# Substitutions in an antibody Fv against a ChrR-like cupin domain

A loop proline, set between a tyrosine and a glycine, is the landmark of this site on a bacterial ChrR-like cupin domain-containing protein. The binder is an antibody Fv. The structures and binding effects described here may be plausible, but all are computed and none is measured.

Target sequence: MTEEMNLEGVISINWQDVEAEEAAPGITQRVLWQGDNDKRVVVFEFKPGSVYPGLDVHEPGPEQVFVISGVFNDGRNDYKAGNFIHHPVGTSHIPQSKTGCVLLVIFPEG

Starting Fv: VH: QVQLQQSGPRLVRPSQTLSLTCAISGDSESKKYTFWNWIRQSPSRGLEWLGYTSTFHRWRNDYAVSVKSRITVNPDTSRNQFTLQLNSVTPEDTALYYCARGNIYIPLDYWGQGTLVTVSS VL: QSALTQPASVSGSPGQSITISCTGTSSDVINIGWVSWYQQHPDKAPKVLLYYVNKRPSGVSSRFSGSKSGNTASLTISGLQAEDQADYHCSSYIRFGHVVFGGGTKLTVL

Predicted complex (target, then binder):
């Protein structure tokens, strides 16, 4: 066996090729990767004017967000494209977007 | 159309477990975003949501804080039904109990007929 | 204190319009934009009238309409009829799926 790169188990996907499914009114999700214990990497897309119905509580683990496009609002603060947001476990918000947005969301611990 | 049919005892003694069943017809439990709820109603407290079991992988169960330590809501997919268990009941648990379905749009779109449960010696 | 506040009773005459209010105690806990309304006649289970403030399920009369302003949602019944005499309950989410109810409003048609 040569001492070469090992790419075993590497997957690659363009999120735009994944079929969207509805997660809440005006909010769709695309699961890019799913690991053990509900670990996931997901793209969420908010139509203009969408508001998540009630508090989104970050349980059982933290939630990490990168704003791909548009403006994400957590109920108080706006985050534009390029923003990264780390949500510690037990924090909560009301995800929404007046203009619409696309988010990469990571559930690193489920 | 979804129909919800309730069954279970109408009299429960203090300290025992209240158990109710809600049978589902006319709908599929395979829908990703379905909530199967229990609610109760009394003159002193009005309508009080108790909890659900759901098909959401992240929101499998949630319960009202007032009953969280005593309640369990479980699916019984083999019989197309779901159940309520409320442990250690007291006369304050006397109420009219409803089961109800929800989805991502309508929180409680179909309700069972109601079961009046009395908790007394 | 209830998380959602409704008047205990309202009354109106046939043909009038009446409005029932539902006010959240804090916008950080209750998103009034996801309020639903239920009609309950004596000895009957509640029946959904409106969801997401102003959406009507199939089969619900257009005489029932909803609105919101600030932290208050409102149910308006136009062309009041005798059969509208019932209890009316508002509800919303603390978190998606986790429902709270208002105290209920008894409508009397005089």
């Amino acid at each position: 066996m040569t001492e070469e790169m090992n790419l075993e188990g590497v997957i690659s996907i363009n999120w735009q090729d994944v079929e969207a499914e509805e997660a809440a009114p005006g909010i769709t999700q695309r699961v890019l990767w799913q690991g053990d214990n509900d670990k996931r990497v997901v793209v969420f897309e908010f139509k203009p004017g969408s508001v998540y119905p009630g508090l989104d509580v970050h349980e059982p683990g933290p939630e990490q967000v990168f704003v791909i496009s548009g403006v994400f609002n957590d109920g108080r603060n706006d985050y534009k494209a390029g923003n990264f947001i780390h949500h510690p476990v037990g924090t909560s918000h009301i995800p929404q977007s007046k203009t619409g947005c696309v988010l990469l969301v990571i559930f690193p611990e489920g | 159309q979804v129909q919800l049919q309730q069954s279970g005892p109408r009299l429960v003694r203090p300290s025992q477990t209240l158990s109710l069943t809600c049978a589902i017809s006319g709908d599929s439990e395979s829908k990703k975003y379905t909530f199967w709820n229990w609610i109760r109603q009394s003159p002193s407290r009005g309508l009080e949501w108790l909890g659900y079991t759901s098909t959401f992988h992240r929101w499998r169960n949630d319960y009202a804080v007032s009953v969280k330590s005593r309640i369990t809501v479980n699916p019984d997919t083999s019989r197309n039904q779901f159940t309520l268990q409320l442990n250690s009941v007291t006369p304050e648990d006397t109420a009219l109990y409803y089961c109800a379905r929800g989805n991502i749009y309508i929180p409680l779109d179909y309700w069972g007929q109601g079961t009046l449960v009395t908790v007394s010696s | 204190q209830s998380a959602l506040t409704q008047p205990a009773s309202v009354s109106g005459s046939p043909g009038q319009s009446i409005t029932i209010s539902c006010t959240g105690t804090s916008s950080d806990v209750i998103n009034i934009g996801w309020v639903s309304w239920y009609q309950q006649h004596p000895d009957k289970a509640p029946k959904v009238l409106l969801y997401y403030v102003n959406k009507r399920p199939s089969g619900v009369s257009s005489r029932f309409s909803g609105s919101k302003s600030g932290n208050t949602a409102s149910l308006t019944i136009s062309g009041l009829q005798a059969e509208d005499q019932a209890d009316y309950h508002c509800s919303s989410y603390i978190r998606f799926g986790h429902v709270v109810f208002g105290g209920g409003t008894k409508l009397t048609v005089l």

Numbering is sequential along each chain. Binder residues are labelled heavy or light, and all others belong to the target. At the start, the light chain covers Pro53 and its loop, while the heavy chain meets Glu21 through Pro25. Each step modifies the template, meaning the best design so far.

## Step 1: heavy H57D/light Y93E

With heavy H57D/light Y93E, the predicted hold on the target is far looser than the template's. Heavy His57 grazes Asp38 and Arg40, and light Tyr93 rests on Pro53. The variant cannot be placed reliably, but a carboxylate could be unwelcome either beside Asp38 or against the proline ring.

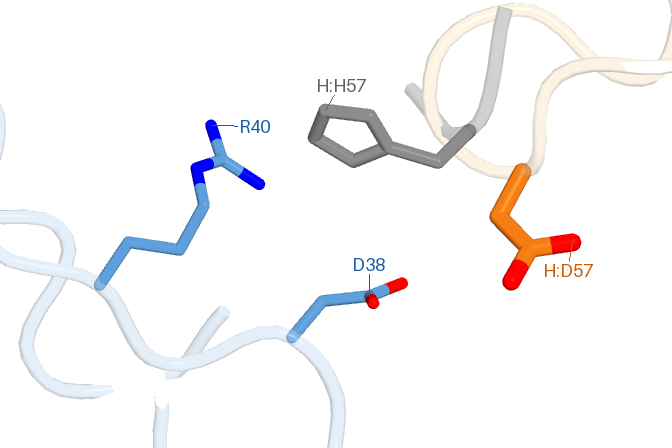
Heavy H57D is overlaid on the template's pose near Asp38 and Arg40, with the old side chain gray, the new orange and target residues blue. In every panel, a dashed line is a polar contact in that particular model; the text follows the consensus of the predictions, so the two can differ.

## Step 2: heavy R58T/light R95M

The heavy R58T/light R95M pair sharply decreases predicted affinity. In the template, heavy Arg58 lies against Phe107, close to the like-charged Arg40, while light Arg95 covers Leu55 and Val57 and pairs with Glu59. No dependable pose emerges, though losing packing and a salt bridge may outweigh any relief of repulsion.

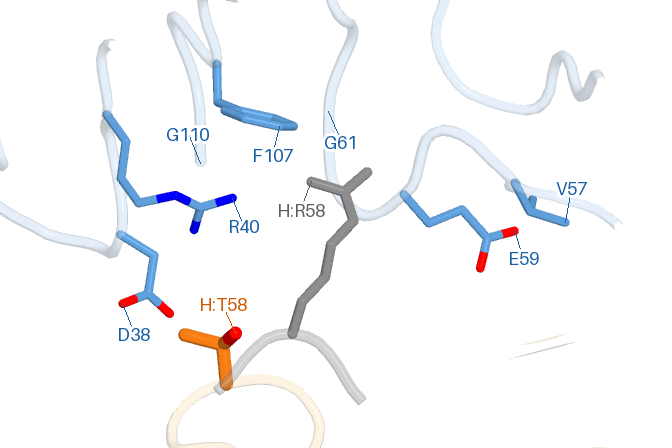
Heavy R58T is overlaid on the template's pose near Arg40, Glu59 and Phe107.

## Step 3: light R95G/F96R

Engagement of the light R95G/F96R variant is expected to fade greatly. Light Phe96 sits among Ala24, Tyr52 and Pro53 and shares a backbone hydrogen bond with the proline. Arginine brings charge to this nonpolar patch, and glycine strips away the neighbouring side chain. With the pose uncertain, either could be responsible.

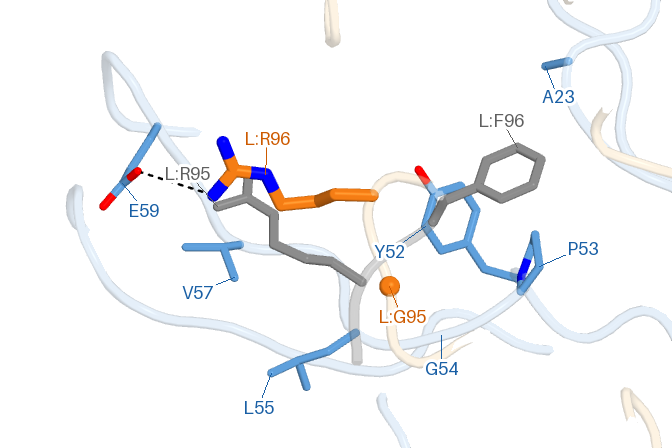
Light R95G/F96R is shown with Tyr52, Pro53, Leu55 and Val57.

## Step 4: heavy R58N

Compared with the template, heavy R58N shows essentially no change in predicted affinity. Asparagine keeps no lasting contact, giving up both the Phe107 packing and the awkward approach to Arg40, and light Arg95 leaves Leu55. These effects may cancel. The starting Fv remains the template.

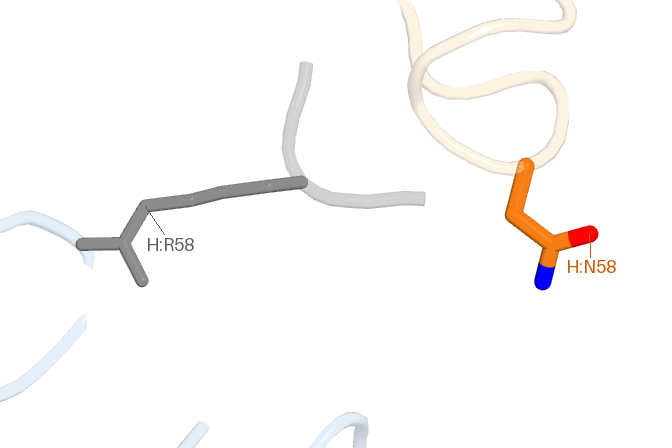
Heavy R58N is shown with the old binder laid onto the new pose and no target residue close enough to draw.

## Step 5: heavy T34L/F56E

The heavy T34L/F56E variant is predicted to bind more strongly, and it becomes the template. Neither position contacts the target consistently, before or after, although heavy Arg58 gains a hydrogen bond to the Gly110 backbone. The benefit may come indirectly through loop shape, and it cannot be assigned to either substitution.

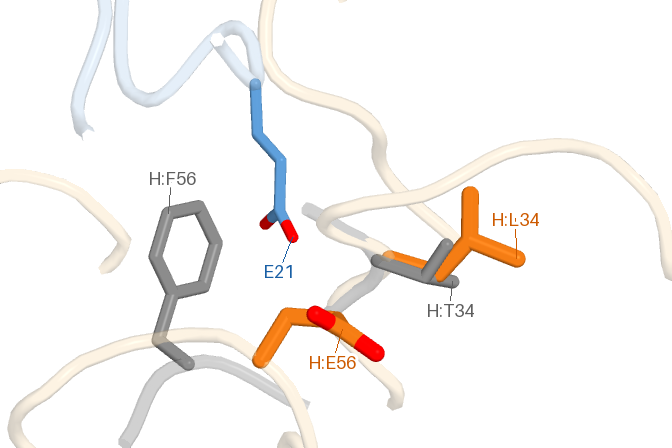
Heavy T34L/F56E is shown with Glu21, the old binder laid onto the new pose.

## Step 6: heavy Y33N/light F96R

Judged against the template, heavy Y33N/light F96R has a much looser modelled grip. Heavy Tyr33 lies along Glu22 and Ala23 and hydrogen-bonds to Gln29, probably too much for a short asparagine to reach. The light Phe96 ring is also gone, and the variant finds no convincing pose.

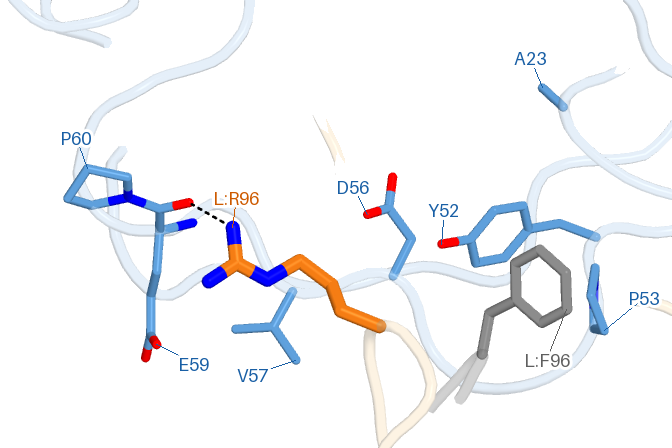
Light F96R is shown with Ala23, Tyr52 and Pro53.

## Step 7: light Y93I/R95G

Introducing light Y93I/R95G greatly lowers computed affinity. The original side chains cover Pro53 and Leu55, respectively, and the variant's placement is unresolved. Isoleucine lacks a flat face to offer the proline, while glycine may loosen CDR-L3 as well as removing packing.

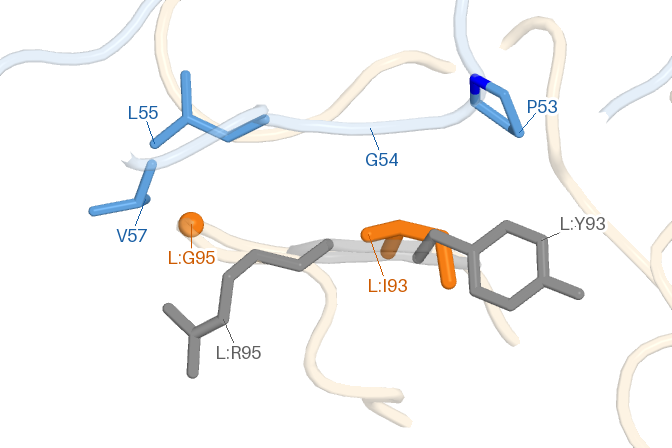
Light Y93I/R95G is overlaid on the template's pose beside Pro53, Gly54, Leu55 and Val57.

## Step 8: heavy W59Y

With heavy W59Y, predicted engagement falls away steeply. The tryptophan only brushes Tyr52, Asp56, Val57 and Glu59. Tyrosine hydrogen-bonds to the Ala23 backbone and heavy Tyr33 gains packing against Glu21, but heavy Arg58 loses its bonds to the Glu59 and Gly110 backbones as it leaves Arg40. The larger indole may help position CDR-H2.

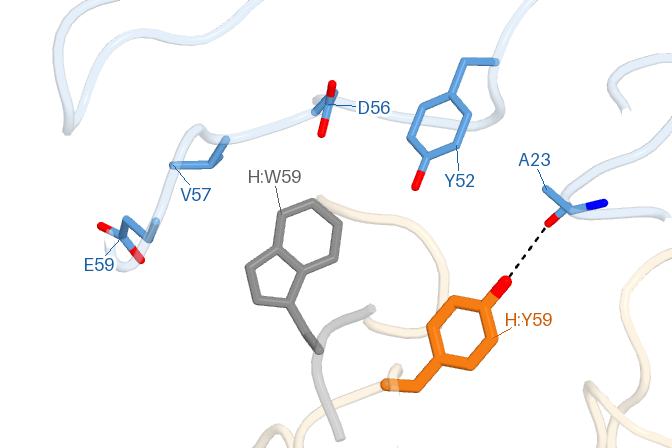
Heavy W59Y is shown with Ala23, Tyr52, Asp56, Val57 and Glu59.

## Step 9: heavy T55Y

Relative to the template, heavy T55Y shows a gain in predicted affinity and is carried forward. Neither side chain holds a contact, so the effect probably passes through neighbours. Heavy Glu56 now hydrogen-bonds to Gln29, and heavy His57 to Asp38. Heavy Tyr33 trades packing against Glu22 for Glu21, while heavy Arg58 escapes Arg40 but loses its bond to the Glu59 backbone.

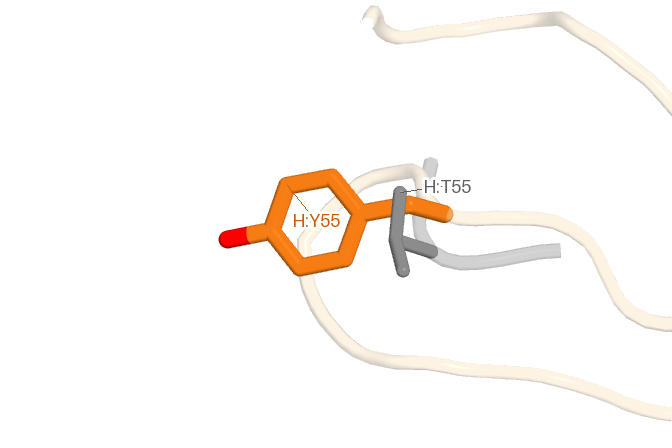
Heavy T55Y is shown with no target residue near enough to draw.

## Step 10: light D28N/Y93N

The light D28N/Y93N variant is computed to bind far less strongly than the template. Light Asp28 only skims Leu55 and the target's Ile94 here, and its replacement has no stable contact. Light Asn93 merely grazes Gly54, whereas tyrosine covers Pro53. That lost ring is a plausible cause, though not isolated, and new packing of light Ile32 against the target's Leu55 and Ile94 does not compensate.

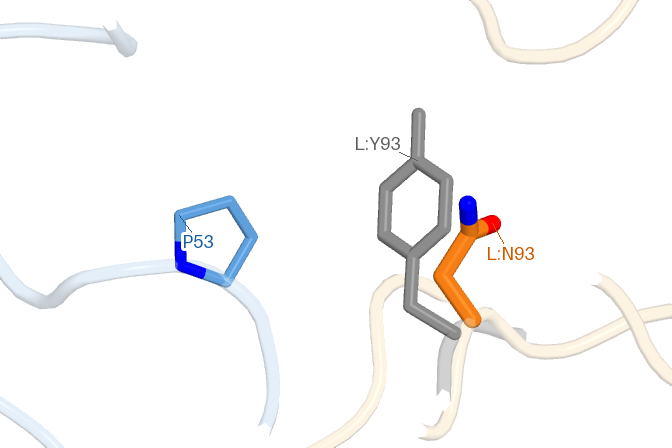
Light Y93N is shown beside Pro53.

## Step 11: heavy Y33G/light F96R

For heavy Y33G/light F96R, the expected hold is far weaker than the template's. Heavy Tyr33 now hydrogen-bonds to Glu21 and Gln29 and lies against Glu21 and Ala23, and glycine has no side chain to do this. No trustworthy pose results, and the simultaneous loss of light Phe96 obscures the tyrosine's share.

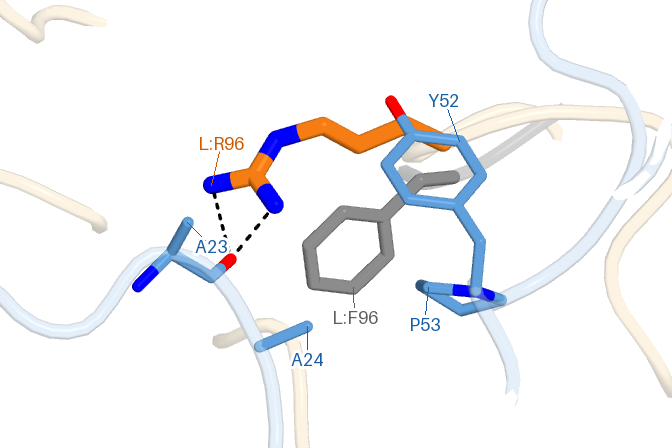
Light F96R is shown with Ala23, Ala24, Tyr52 and Pro53.

## Step 12: heavy H57D/light W34F

The heavy H57D/light W34F pair cuts predicted affinity severely. Heavy His57 nestles against Gln34, Asp38 and Arg40, and aspartate would likely repel its hydrogen-bond partner, Asp38. Light Trp34 rests on Pro53, to which phenylalanine offers less surface. Without a reliable pose, both explanations are tentative.

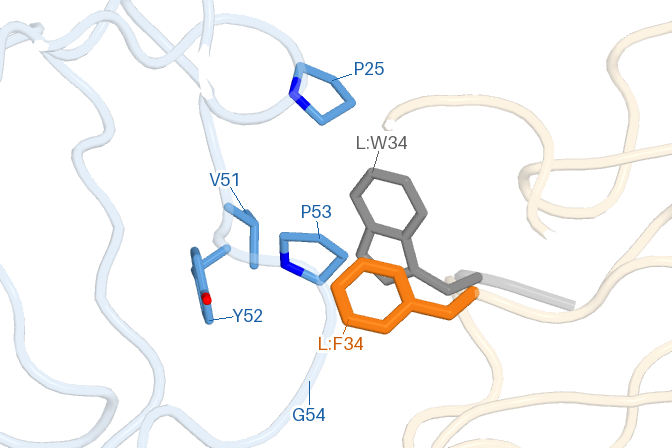
Light W34F is overlaid on the template's pose near Pro25, Tyr52 and Pro53.

## Step 13: light W34D

Engagement of the light W34D variant is predicted to weaken drastically. A small carboxylate replaces the indole lying on Pro53, and the complex has no well-defined arrangement. This single substitution suggests that the position needs a broad nonpolar surface, consistent with the variant carrying phenylalanine there.

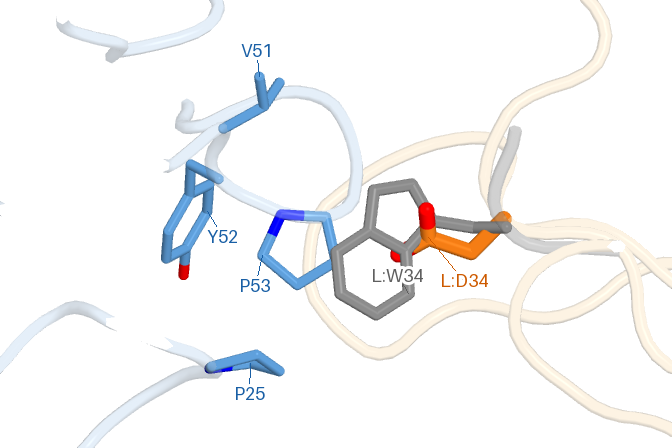
Light W34D is overlaid on the template's pose near Pro25, Val51, Tyr52 and Pro53.

## Step 14: heavy E29V/Y105W

Against the template, heavy E29V/Y105W gains computed affinity, and both substitutions are kept. Heavy position 29 has no persistent contact either way. Heavy Trp105 retains the tyrosine's packing against Pro25 but drops its hydrogen bond and packing with Glu22, while light Asp28 regains its starting salt bridge to Arg76. The indole may cover the proline better, though the contacts do not settle which substitution helps.

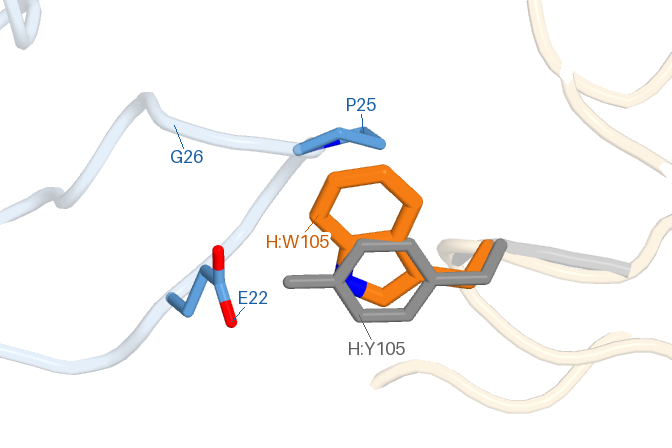
Heavy Y105W is shown with Glu22, Pro25 and Gly26.

## Step 15: heavy H57P/light N31I

The heavy H57P/light N31I variant is expected to bind much more weakly than the template. Proline forfeits the histidine's packing and hydrogen bonds with Asp38 and Arg40. Heavy Tyr33 also lets go of Glu21, and heavy Glu56 of Gln29, suggesting a wider disturbance. Light Ile31 meets the target's Ile94, replacing asparagine's glancing contacts with Val51, Tyr52 and Gly54.

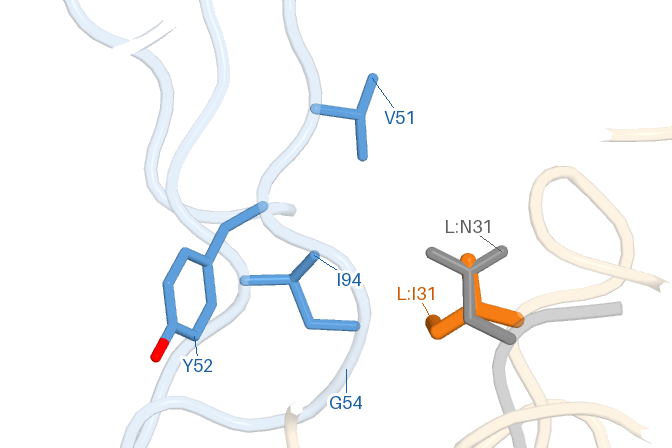
Light N31I is shown with the target's Val51, Tyr52, Gly54 and Ile94.

## Step 16: heavy E56K/light F96I

With heavy E56K/light F96I, the modelled hold is far looser than the template's. Lysine reverses the charge of a side chain that hydrogen-bonds to Gln29. Isoleucine stays nonpolar but may not fit among Ala24, Tyr52 and Pro53 as a flat ring does. The pose is uncertain, and the two effects cannot be separated.

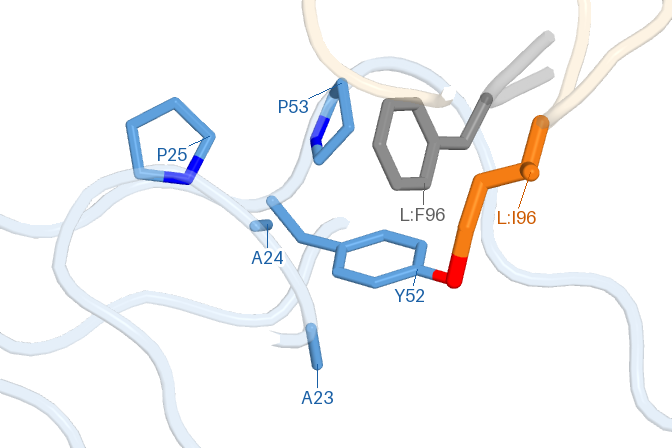
Light F96I is shown with Ala24, Pro25, Tyr52 and Pro53.

## The resulting Fv

The best design is the template from step 14. It carries heavy E29V/T34L/T55Y/F56E/Y105W with an unchanged light chain, and it is predicted to bind far better than the start, through a confidently modelled interface.

Final Fv: VH: QVQLQQSGPRLVRPSQTLSLTCAISGDSVSKKYLFWNWIRQSPSRGLEWLGYTSYEHRWRNDYAVSVKSRITVNPDTSRNQFTLQLNSVTPEDTALYYCARGNIWIPLDYWGQGTLVTVSS VL: QSALTQPASVSGSPGQSITISCTGTSSDVINIGWVSWYQQHPDKAPKVLLYYVNKRPSGVSSRFSGSKSGNTASLTISGLQAEDQADYHCSSYIRFGHVVFGGGTKLTVL

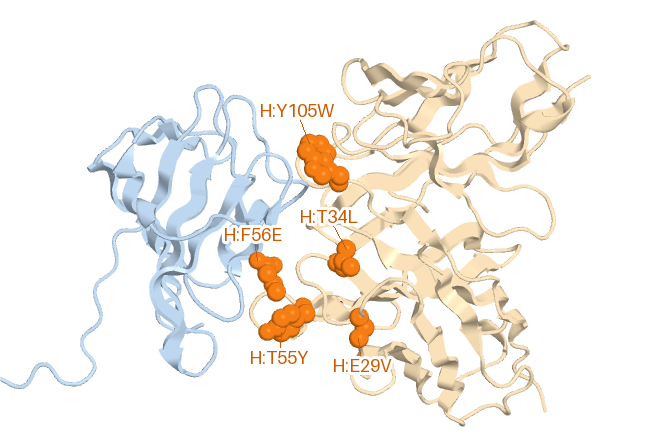
The whole final complex shows the target in pale blue, the binder in pale orange and side chains that differ from the start as orange spheres.

## What this target wants

The predictions favor aromatic faces against the target's prolines: light Trp34, Tyr93 and Phe96 around Pro53, and heavy Trp105 with light Trp34 on Pro25. Light Ile94 and Phe96 add backbone hydrogen bonds to Leu55 and Pro53, while the long side chain of light Arg95 covers Leu55 and Val57.

On the polar side, they favor complementary partners: heavy Lys32 and Tyr33 at Glu21, heavy Tyr33 and Glu56 at Gln29, heavy His57 and Arg58 at Asp38, and light Asp28 at Arg76. Heavy Tyr55 and Trp59 are preferred despite little direct contact, perhaps because they shape CDR-H2.

The predictions argue against shrinking or charging the aromatics around Pro53, placing glycine at light 95, or putting aspartate or proline at heavy 57. Of these warnings, only the one for light Trp34 rests on a single substitution, and the others are inferred from pairs.